# Minibinder design against a bacterial DNA (cytosine-5-)-methyltransferase

The target is a bacterial DNA (cytosine-5-)-methyltransferase.

Target sequence: MKDKARDLRRNQTDAEELVWYHLRGRRLAGFKFRRQYPIGPFIVDFVCHEGRLIVELDGGQHSSQVEEDSTRTKYLESRGYRVVRFWNHQVLGELDLVLAVIHEILTSELPSP

Starting binder sequence: SEEEEYEEIAATLAKMFGPKIAKKVIKAIKKYKNNKKIRRLTKKLLKAMRNGESVITIAQIVQKIMDAARQQ

A model of the two together, with the target as the first chain:
């Protein structure tokens, strides 16, 4: 039990560290990211203020699946941010897709009327 | 036709995420074209692309396709 719980927490930490290694130091197209950053009542995994983008990682046991995520997302969007979420297993096994999605979101034109 | 739809998806994904990602996604879609969930998600993806839905929406559908393919 203790070892299985440690393994689950390690995978969460590994995924967060893997994404950070590719975002830090303006490595992704020169955009500045911050990790574990407070926005209102929430602490977000990664934020790029320039691109108005929040990146969140999830362990796959979505505690809410529900209104809690919707409330958090609505709050962050009300502050002018777009929110994208990735499963930890996608970060660990599909990192190229994860980074490509973040890159495209940051470099695409904003929706216009 | 089904082949024209795959080409449309591939071209859109290559423009959005690069040719390497586009090839990976199309390979998964074709490999599991008889999987009911992947067929449904593929149609949803094409519809989202044709409707001009956001990059985030399209990416979420792609993520669901790749996740379903991994579980096969």
């Amino acid at each position: 039990m203790k070892d299985k719980a440690r393994d689950l927490r390690r995978n969460q930490t590994d995924a967060e560290e893997l994404v950070w290694y590719h975002l830090r130091g303006r490595r992704l197209a020169g955009f500045k990211f911050r990790r574990q950053y407070p926005i209102g009542p929430f602490i977000v995994d990664f934020v790029c203020h320039e691109g108005r983008l929040i990146v969140e990682l999830d362990g796959g046991q979505h505690s809410s699946q529900v209104e809690e995520d919707s409330t958090r997302t609505k709050y962050l969007e009300s502050r002018g941010y777009r929110v994208v979420r990735f499963w930890n297993h996608q970060v660990l096994g599909e990192l190229d897709l994860v980074l490509a999605v973040i890159h495209e979101i940051l470099t695409s034109e904003l929706p216009s009327p | 036709s089904e082949e024209e739809e795959y080409e449309e998806i591939a071209a859109t994904l290559a423009k959005m995420f690069g040719p390497k990602i586009a090839k990976k996604v199309i390979k998964a879609i074709k490999k599991y074209k008889n999987n009911k969930k992947i067929r449904r998600l593929t149609k949803k993806l094409l519809k989202a692309m044709r409707n001009g839905e956001s990059v985030i929406t399209i990416a979420q559908i792609v993520q669901k396709i790749m996740d379903a393919a991994r579980q096969q």

All structures and binding effects described here are predicted by computation rather than measured at the bench.

## 1. Gln63Glu

Binder Gln63, on helix 4, rests against target Phe86 and Gln90 and makes a backbone hydrogen bond to the latter. The predicted effect of glutamate is strongly negative relative to the parent, here the starting design. The variant cannot be placed reliably on the target. Since the side chain's shape hardly changes, charge beside Phe86 is the likely problem.

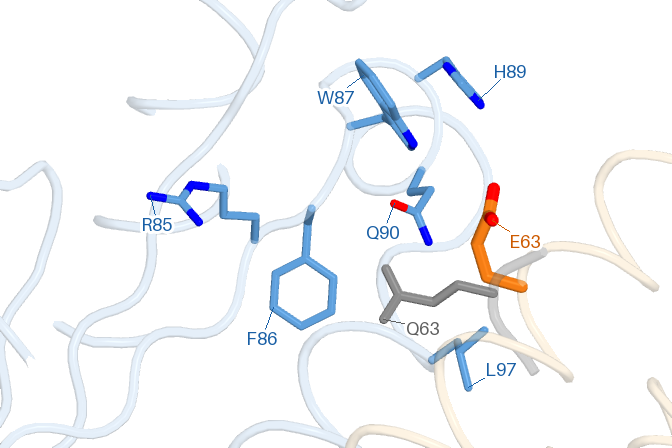
Gln63Glu, with the old side chain in gray, the new one in orange, and target residues including Phe86, Gln90 and Leu97 in blue. Each close-up shows one of several predicted models, with close polar atoms joined by dashes; some don't hold up in repeat predictions, and the text doesn't count them.

## 2. Ile21Phe/Val55Tyr/Asp67Glu

In the parent, Ile21 touches target Asp96 and Leu97, Val55 touches Glu104 and Ile105, and Asp67 hydrogen-bonds to His89. The calculation strongly disfavors the combination and finds no dependable binding mode. All three side chains grow, so crowding is plausible, though no single mutation can be blamed.

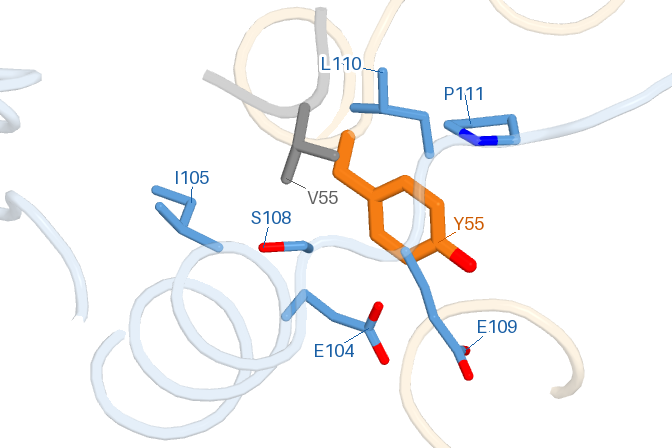
Val55Tyr beside target Glu104, Ile105 and Ser108.

## 3. Ile56Arg

Binder Ile56, on helix 4, lies against target Arg82 and Ile105. Arginine here has a negative predicted effect. The modelled complex becomes uncertain, perhaps because the new positive charge repels Arg82.

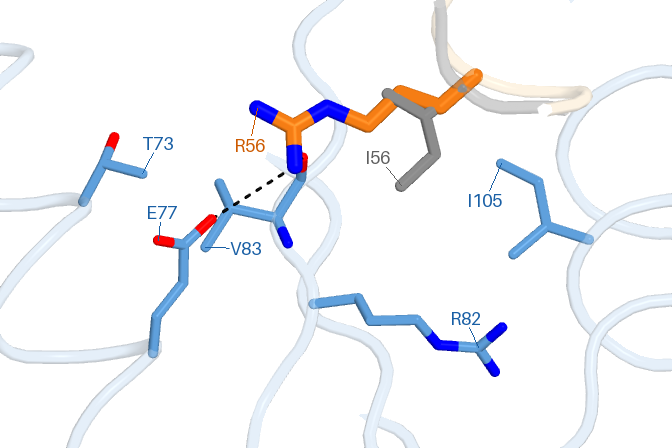
Ile56Arg near target Arg82, Val83 and Ile105.

## 4. Phe17Asn/Val55His/Arg70His

Binder Phe17 covers target Ala100, Val101 and Glu104, while Val55 meets Glu104 and Ile105. Binder Arg70 touches target His89 and forms a salt bridge with Glu94. This variant is heavily disfavored, and its placement is unreliable. Making two hydrophobic contact residues polar may be responsible, but the mutations are not separated.

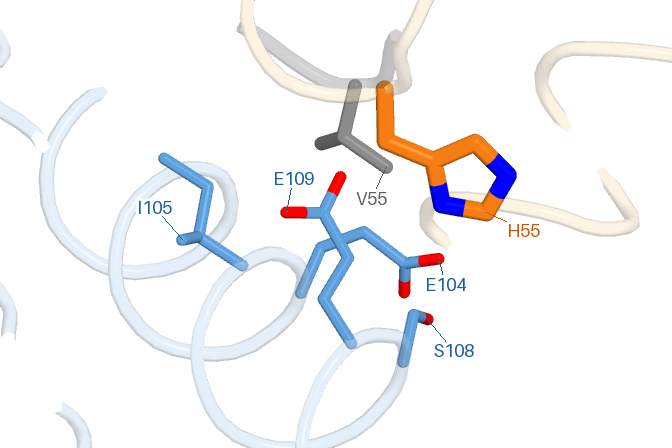
Val55His with target Glu104, Ile105 and Glu109.

## 5. Arg70Lys

Near the end of helix 4, binder Arg70 leans on target His89 and pairs with Glu94. The predicted effect of lysine is neutral, and the parent is kept. Lysine preserves the salt bridge, while the His89 contact disappears, as does that between binder Ile56 and target Arg82. Neither lost contact appears essential.

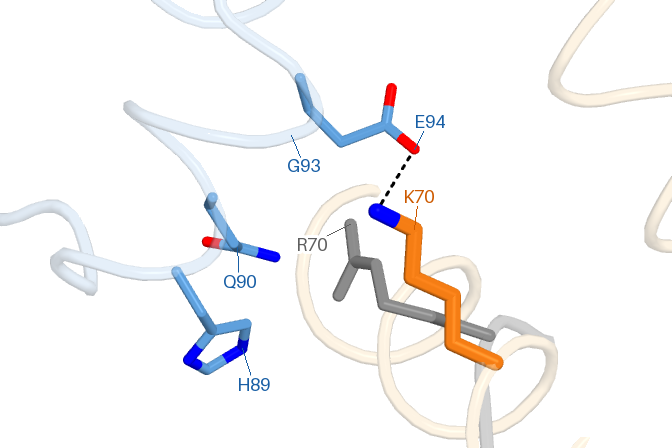
Arg70Lys near target His89 and Glu94.

## 6. Phe17Ile/Ile56Lys/Gln63Arg

The parent sets Phe17 against target Ala100, Val101 and Glu104, Ile56 against Arg82 and Ile105, and Gln63 against Phe86 and Gln90. Replacing all three has a large negative predicted effect and leaves no trustworthy contacts to examine. Possible causes include the missing aromatic ring and the new charges near target Arg82 and Phe86.

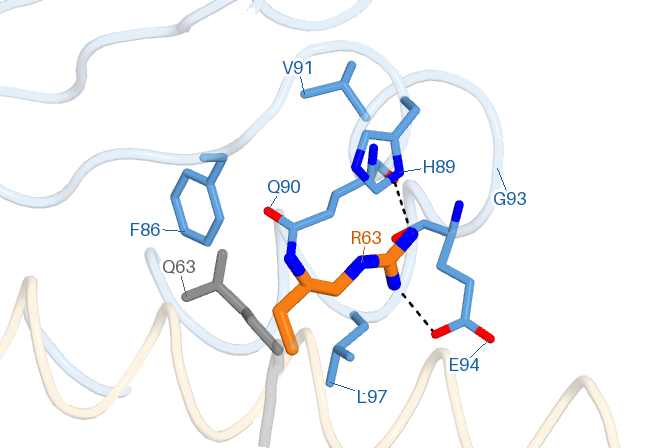
Gln63Arg among target Phe86, Gln90, Glu94 and Leu97.

## 7. Lys20Tyr

Binder Lys20, on helix 2, only grazes target Asp96. Tyrosine is disfavored by the calculation, which cannot settle on a bound arrangement. So slight a contact does not explain the result, although lysine may offer longer-range attraction to the aspartate.

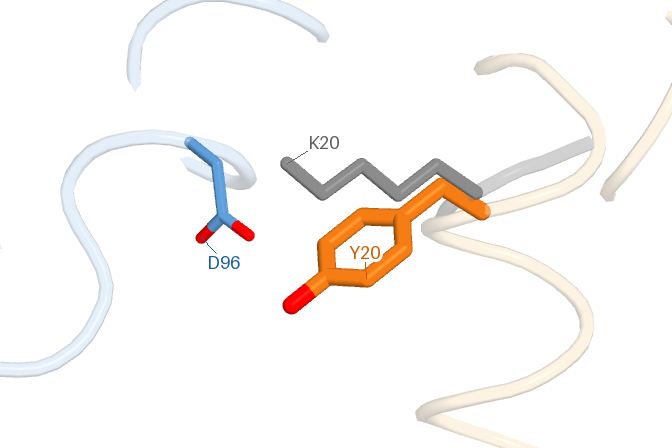
Lys20Tyr beside target Asp96.

## 8. Ile56Glu

This mutation replaces the binder isoleucine that touches target Arg82 and Ile105. The calculation is indifferent to it, so the parent stays. Glu56 forms a salt bridge with target Arg82 and contacts Val84 and Ile105. The charge pair may offset the lost hydrophobic character, which would also explain why arginine fares worse here.

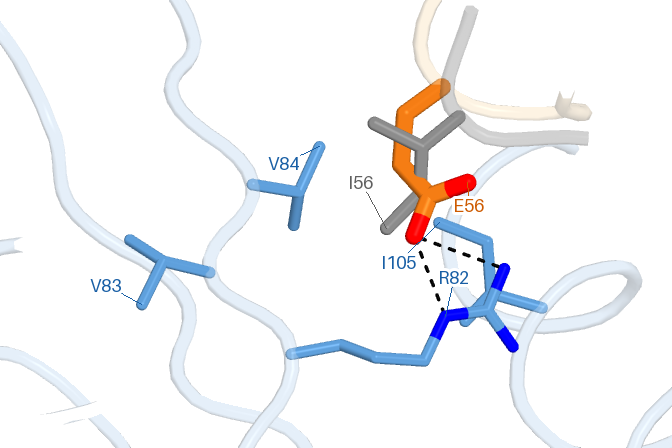
Ile56Glu with target Arg82, Val84 and Ile105.

## 9. Met16Asn

On helix 1, binder Met16 lies along target Glu104. The predicted effect is negative, and the binder's position becomes uncertain. Asparagine is probably too short and polar to cover the glutamate's aliphatic stem as methionine can.

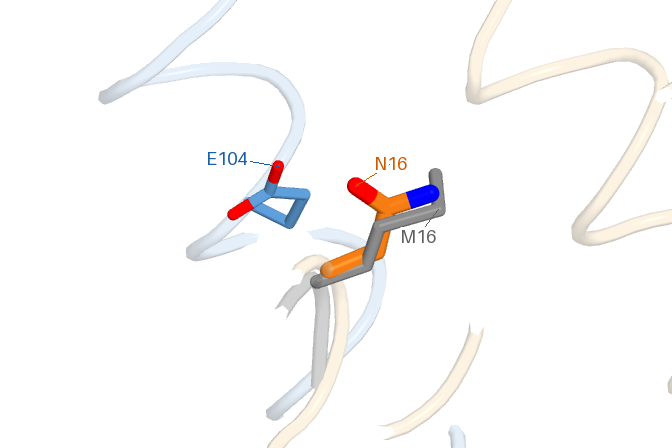
Met16Asn beside target Glu104.

## 10. Phe17Met/Ala59Val/Met66Tyr

Binder Phe17 contacts target Ala100, Val101 and Glu104, Ala59 sits against Val101, and Met66 brushes Glu94 and Leu97. Together the mutations are strongly disfavored, with no reliable complex emerging. Either the lost ring at position 17 or the added bulk at 59 and 66 could spoil the fit.

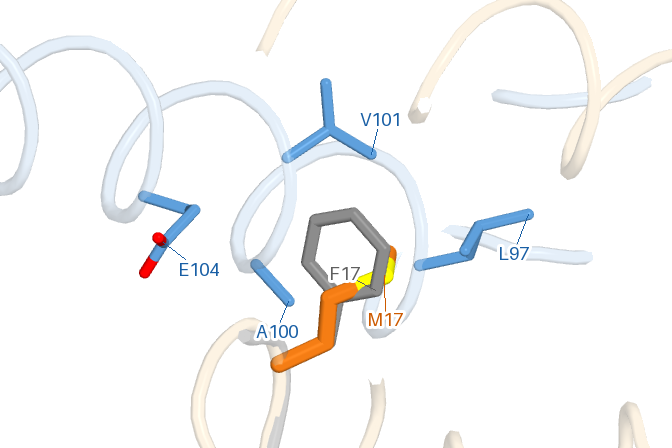
Phe17Met near target Ala100, Val101 and Glu104.

## 11. Ala59Gln

The methyl group of binder Ala59, on helix 4, meets target Val101. For glutamine, the predicted effect is sharply negative. No convincing binding mode remains, suggesting that this nonpolar spot cannot accommodate a long polar side chain.

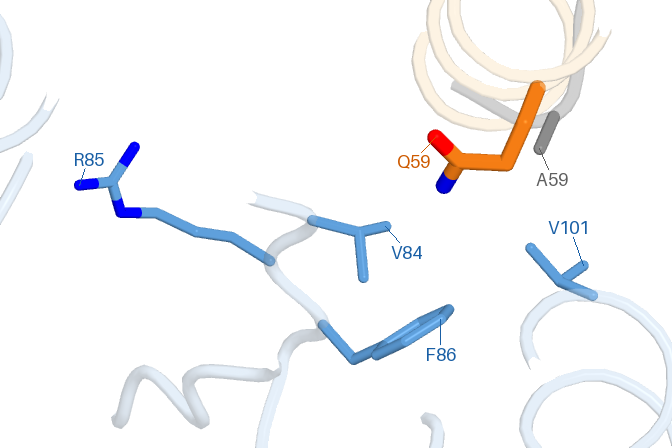
Ala59Gln among target Val84, Phe86 and Val101.

## 12. Gln63Leu

Binder Gln63 contacts target Phe86 and Gln90, with a backbone hydrogen bond to Gln90. Leucine is strongly favored by the calculation, and this variant becomes the parent.

Leu63 loses the hydrogen bond but keeps both neighbors and also reaches target Leu97. Binder Gln60 gains a hydrogen bond to the backbone of target Arg85, and binder Asp67 gains one to Gln90, while binder Ile56 parts from Arg82. Phe86 and Leu97 probably form a hydrophobic patch, which fits the order of preference: leucine, then polar glutamine, then charged glutamate.

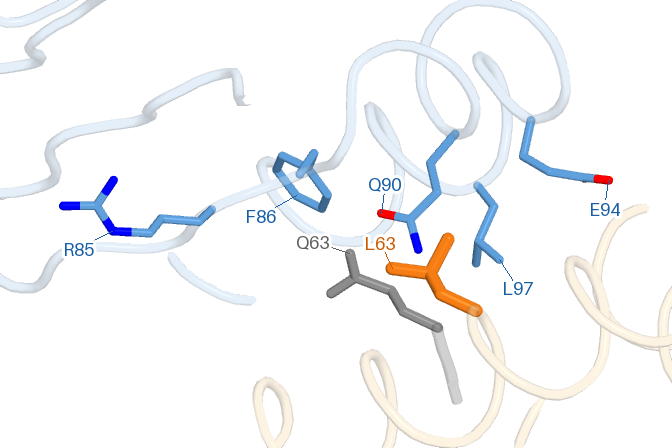
Gln63Leu with target Phe86, Gln90 and Leu97.

## 13. Val55Phe

In the new parent, Val55 on helix 4 touches target Glu104, Ile105 and Glu109, with a backbone hydrogen bond to Glu109. Phenylalanine has a strongly negative predicted effect.

The ring meets target Val101, Glu104 and Ile105, but not Glu109. Binder Phe17 loses Ala100 and Glu104, and binder Asp67 loses its bond to Gln90. The larger residue seems to compete with Phe17 for the same surface.

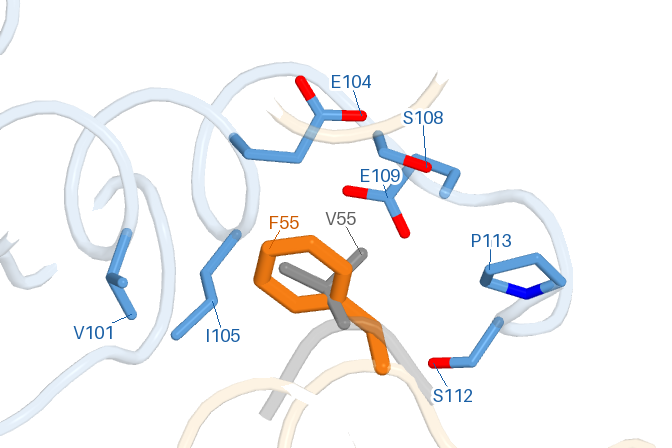
Val55Phe near target Val101, Glu104, Ile105 and Glu109.

## 14. Ile21His/Lys24His/Arg70His

On binder helix 2, Ile21 touches target Asp96 and Leu97, and Lys24 forms salt bridges with Glu94 and Asp96. Binder Arg70 touches target Gly93 and pairs with Glu94. The predicted effect is positive, and all three histidines join Leu63 in the parent.

His21 keeps the isoleucine's partners and adds target Ala100. His24 and His70 each rest against Glu94 and hydrogen-bond to it, while binder Val62 loses touch with target Leu97. Compact hydrogen-bond donors may suit this acidic area better than long, flexible cations, but the gain can only be credited to the set.

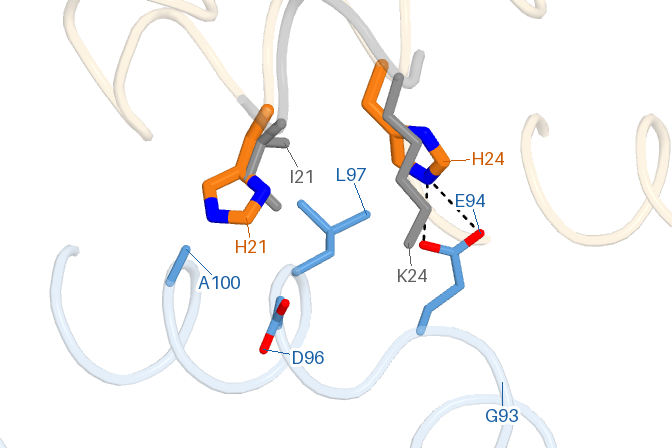
Ile21His and Lys24His with target Glu94, Asp96, Leu97 and Ala100.

## 15. Glu7Arg

Binder Glu7, on helix 1, has no lasting contact with the target. Reversing its charge leaves the prediction essentially unchanged, and the mutation is not kept. Arginine finds no steady partner either, presumably because the position lies outside the interface.

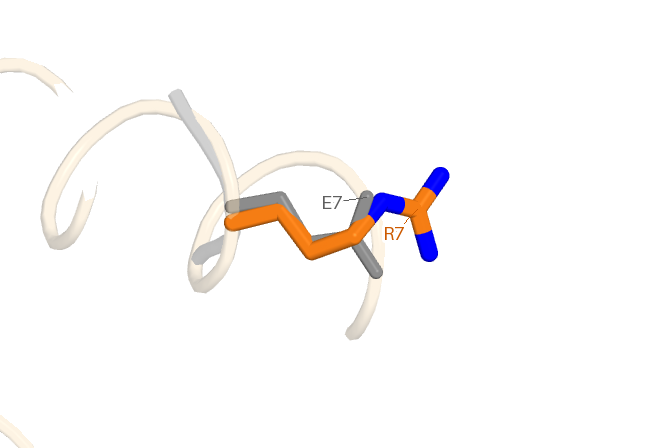
Glu7Arg, with no target residue near enough to be drawn.

## 16. His21Phe

Binder His21 sits against target Asp96, Leu97 and Ala100. The calculation strongly disfavors phenylalanine.

The new ring touches Leu97 and Val101, and contacts shift widely. Binder Met16, Phe17 and Leu63 lose target Glu104, Ala100 and Leu97, respectively. Binder Ile56 and Asp67 pick up target Arg82 and Trp87, and Leu63 gains a backbone hydrogen bond to Gln90. A larger, nonpolar ring may turn away from Asp96 and unseat its neighbors.

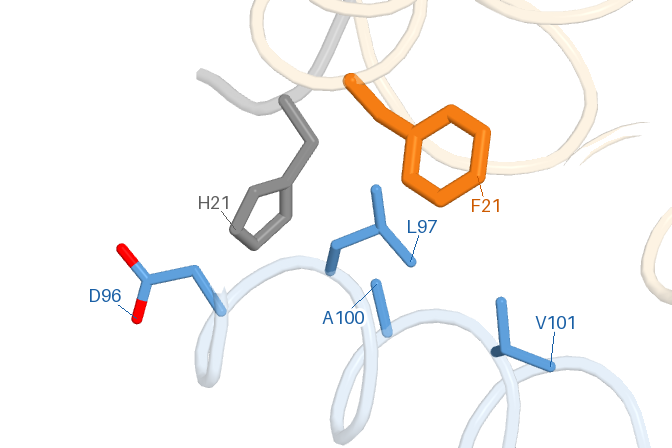
His21Phe among target Asp96, Leu97, Ala100 and Val101.

## 17. Met16His/His21Arg/His70Asn

In the parent, Met16 touches target Glu104, His21 touches Asp96, Leu97 and Ala100, and His70 lies against Glu94 and hydrogen-bonds to it. The combined predicted effect is negative.

His16 keeps the Glu104 contact and adds a hydrogen bond. Arg21 forms a salt bridge with Asp96 and retains Ala100 but loses Leu97. Asn70 keeps only the hydrogen bond to Glu94, and binder Ile56 regains target Arg82. The new polar interactions may not repay the lost packing, though individual contributions are unknown.

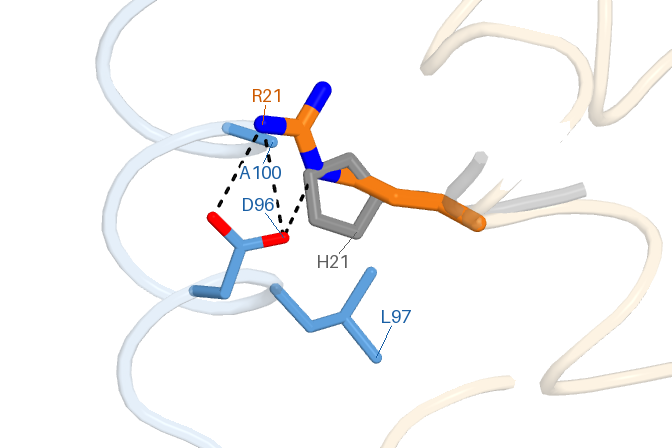
His21Arg near target Asp96, Leu97 and Ala100.

## 18. Ile56Leu/Met66Tyr/Asp67Leu

Along binder helix 4, Ile56 contacts target Val84 and Ile105, Met66 contacts Glu94, and Asp67 hydrogen-bonds to His89 and Gln90. This variant is strongly disfavored and cannot be positioned with confidence. Leu67 cannot make the aspartate's side-chain hydrogen bonds and Tyr66 may be too bulky, but neither is tested alone.

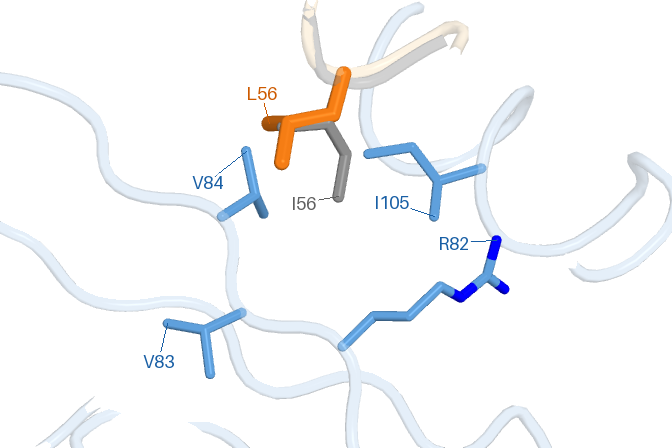
Ile56Leu, with the variant overlaid on the parent's pose, near target Arg82, Val84 and Ile105.

## The final design and what the target wants

The best design is variant 14, which carries Ile21His/Lys24His/Gln63Leu/Arg70His. The calculation strongly favors it over the starting design and models its interface with confidence.

Final binder sequence: SEEEEYEEIAATLAKMFGPKHAKHVIKAIKKYKNNKKIRRLTKKLLKAMRNGESVITIAQIVLKIMDAAHQQ

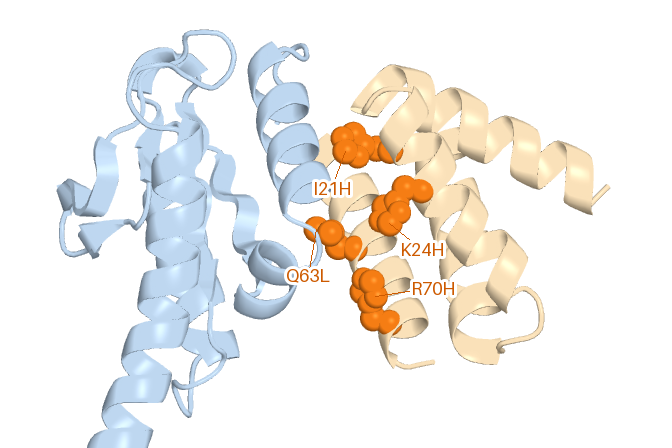
The final complex, with the target in pale blue, the binder in pale orange, and side chains that differ from the start as orange spheres.

The predictions favor a closely fitted hydrophobic center over target Phe86, Leu97, Ala100, Val101 and Ile105. Leucine at binder position 63 gives the only gain traced to a single mutation. Around it, the calculation prefers a small Ala59, a compact Val55 and a long, nonpolar Met16. Aromatic Phe17 also appears important, although it is only replaced alongside other residues.

At the polar rim, the predictions favor histidines at binder positions 21, 24 and 70 as a set, near target Glu94 and Asp96. Binder Gln60 and Asp67 supply modelled hydrogen bonds to the target's Arg85 backbone and to His89 and Gln90, respectively. Position 56 accepts isoleucine or glutamate.

The calculation argues against charge at position 63, a cation at 56, a long polar side chain at 59, phenylalanine at 21 or 55, asparagine at 16 and tyrosine at 20. Neither variant that gains a salt bridge improves predicted binding, which suggests keeping the fit of the center ahead of adding charge pairs.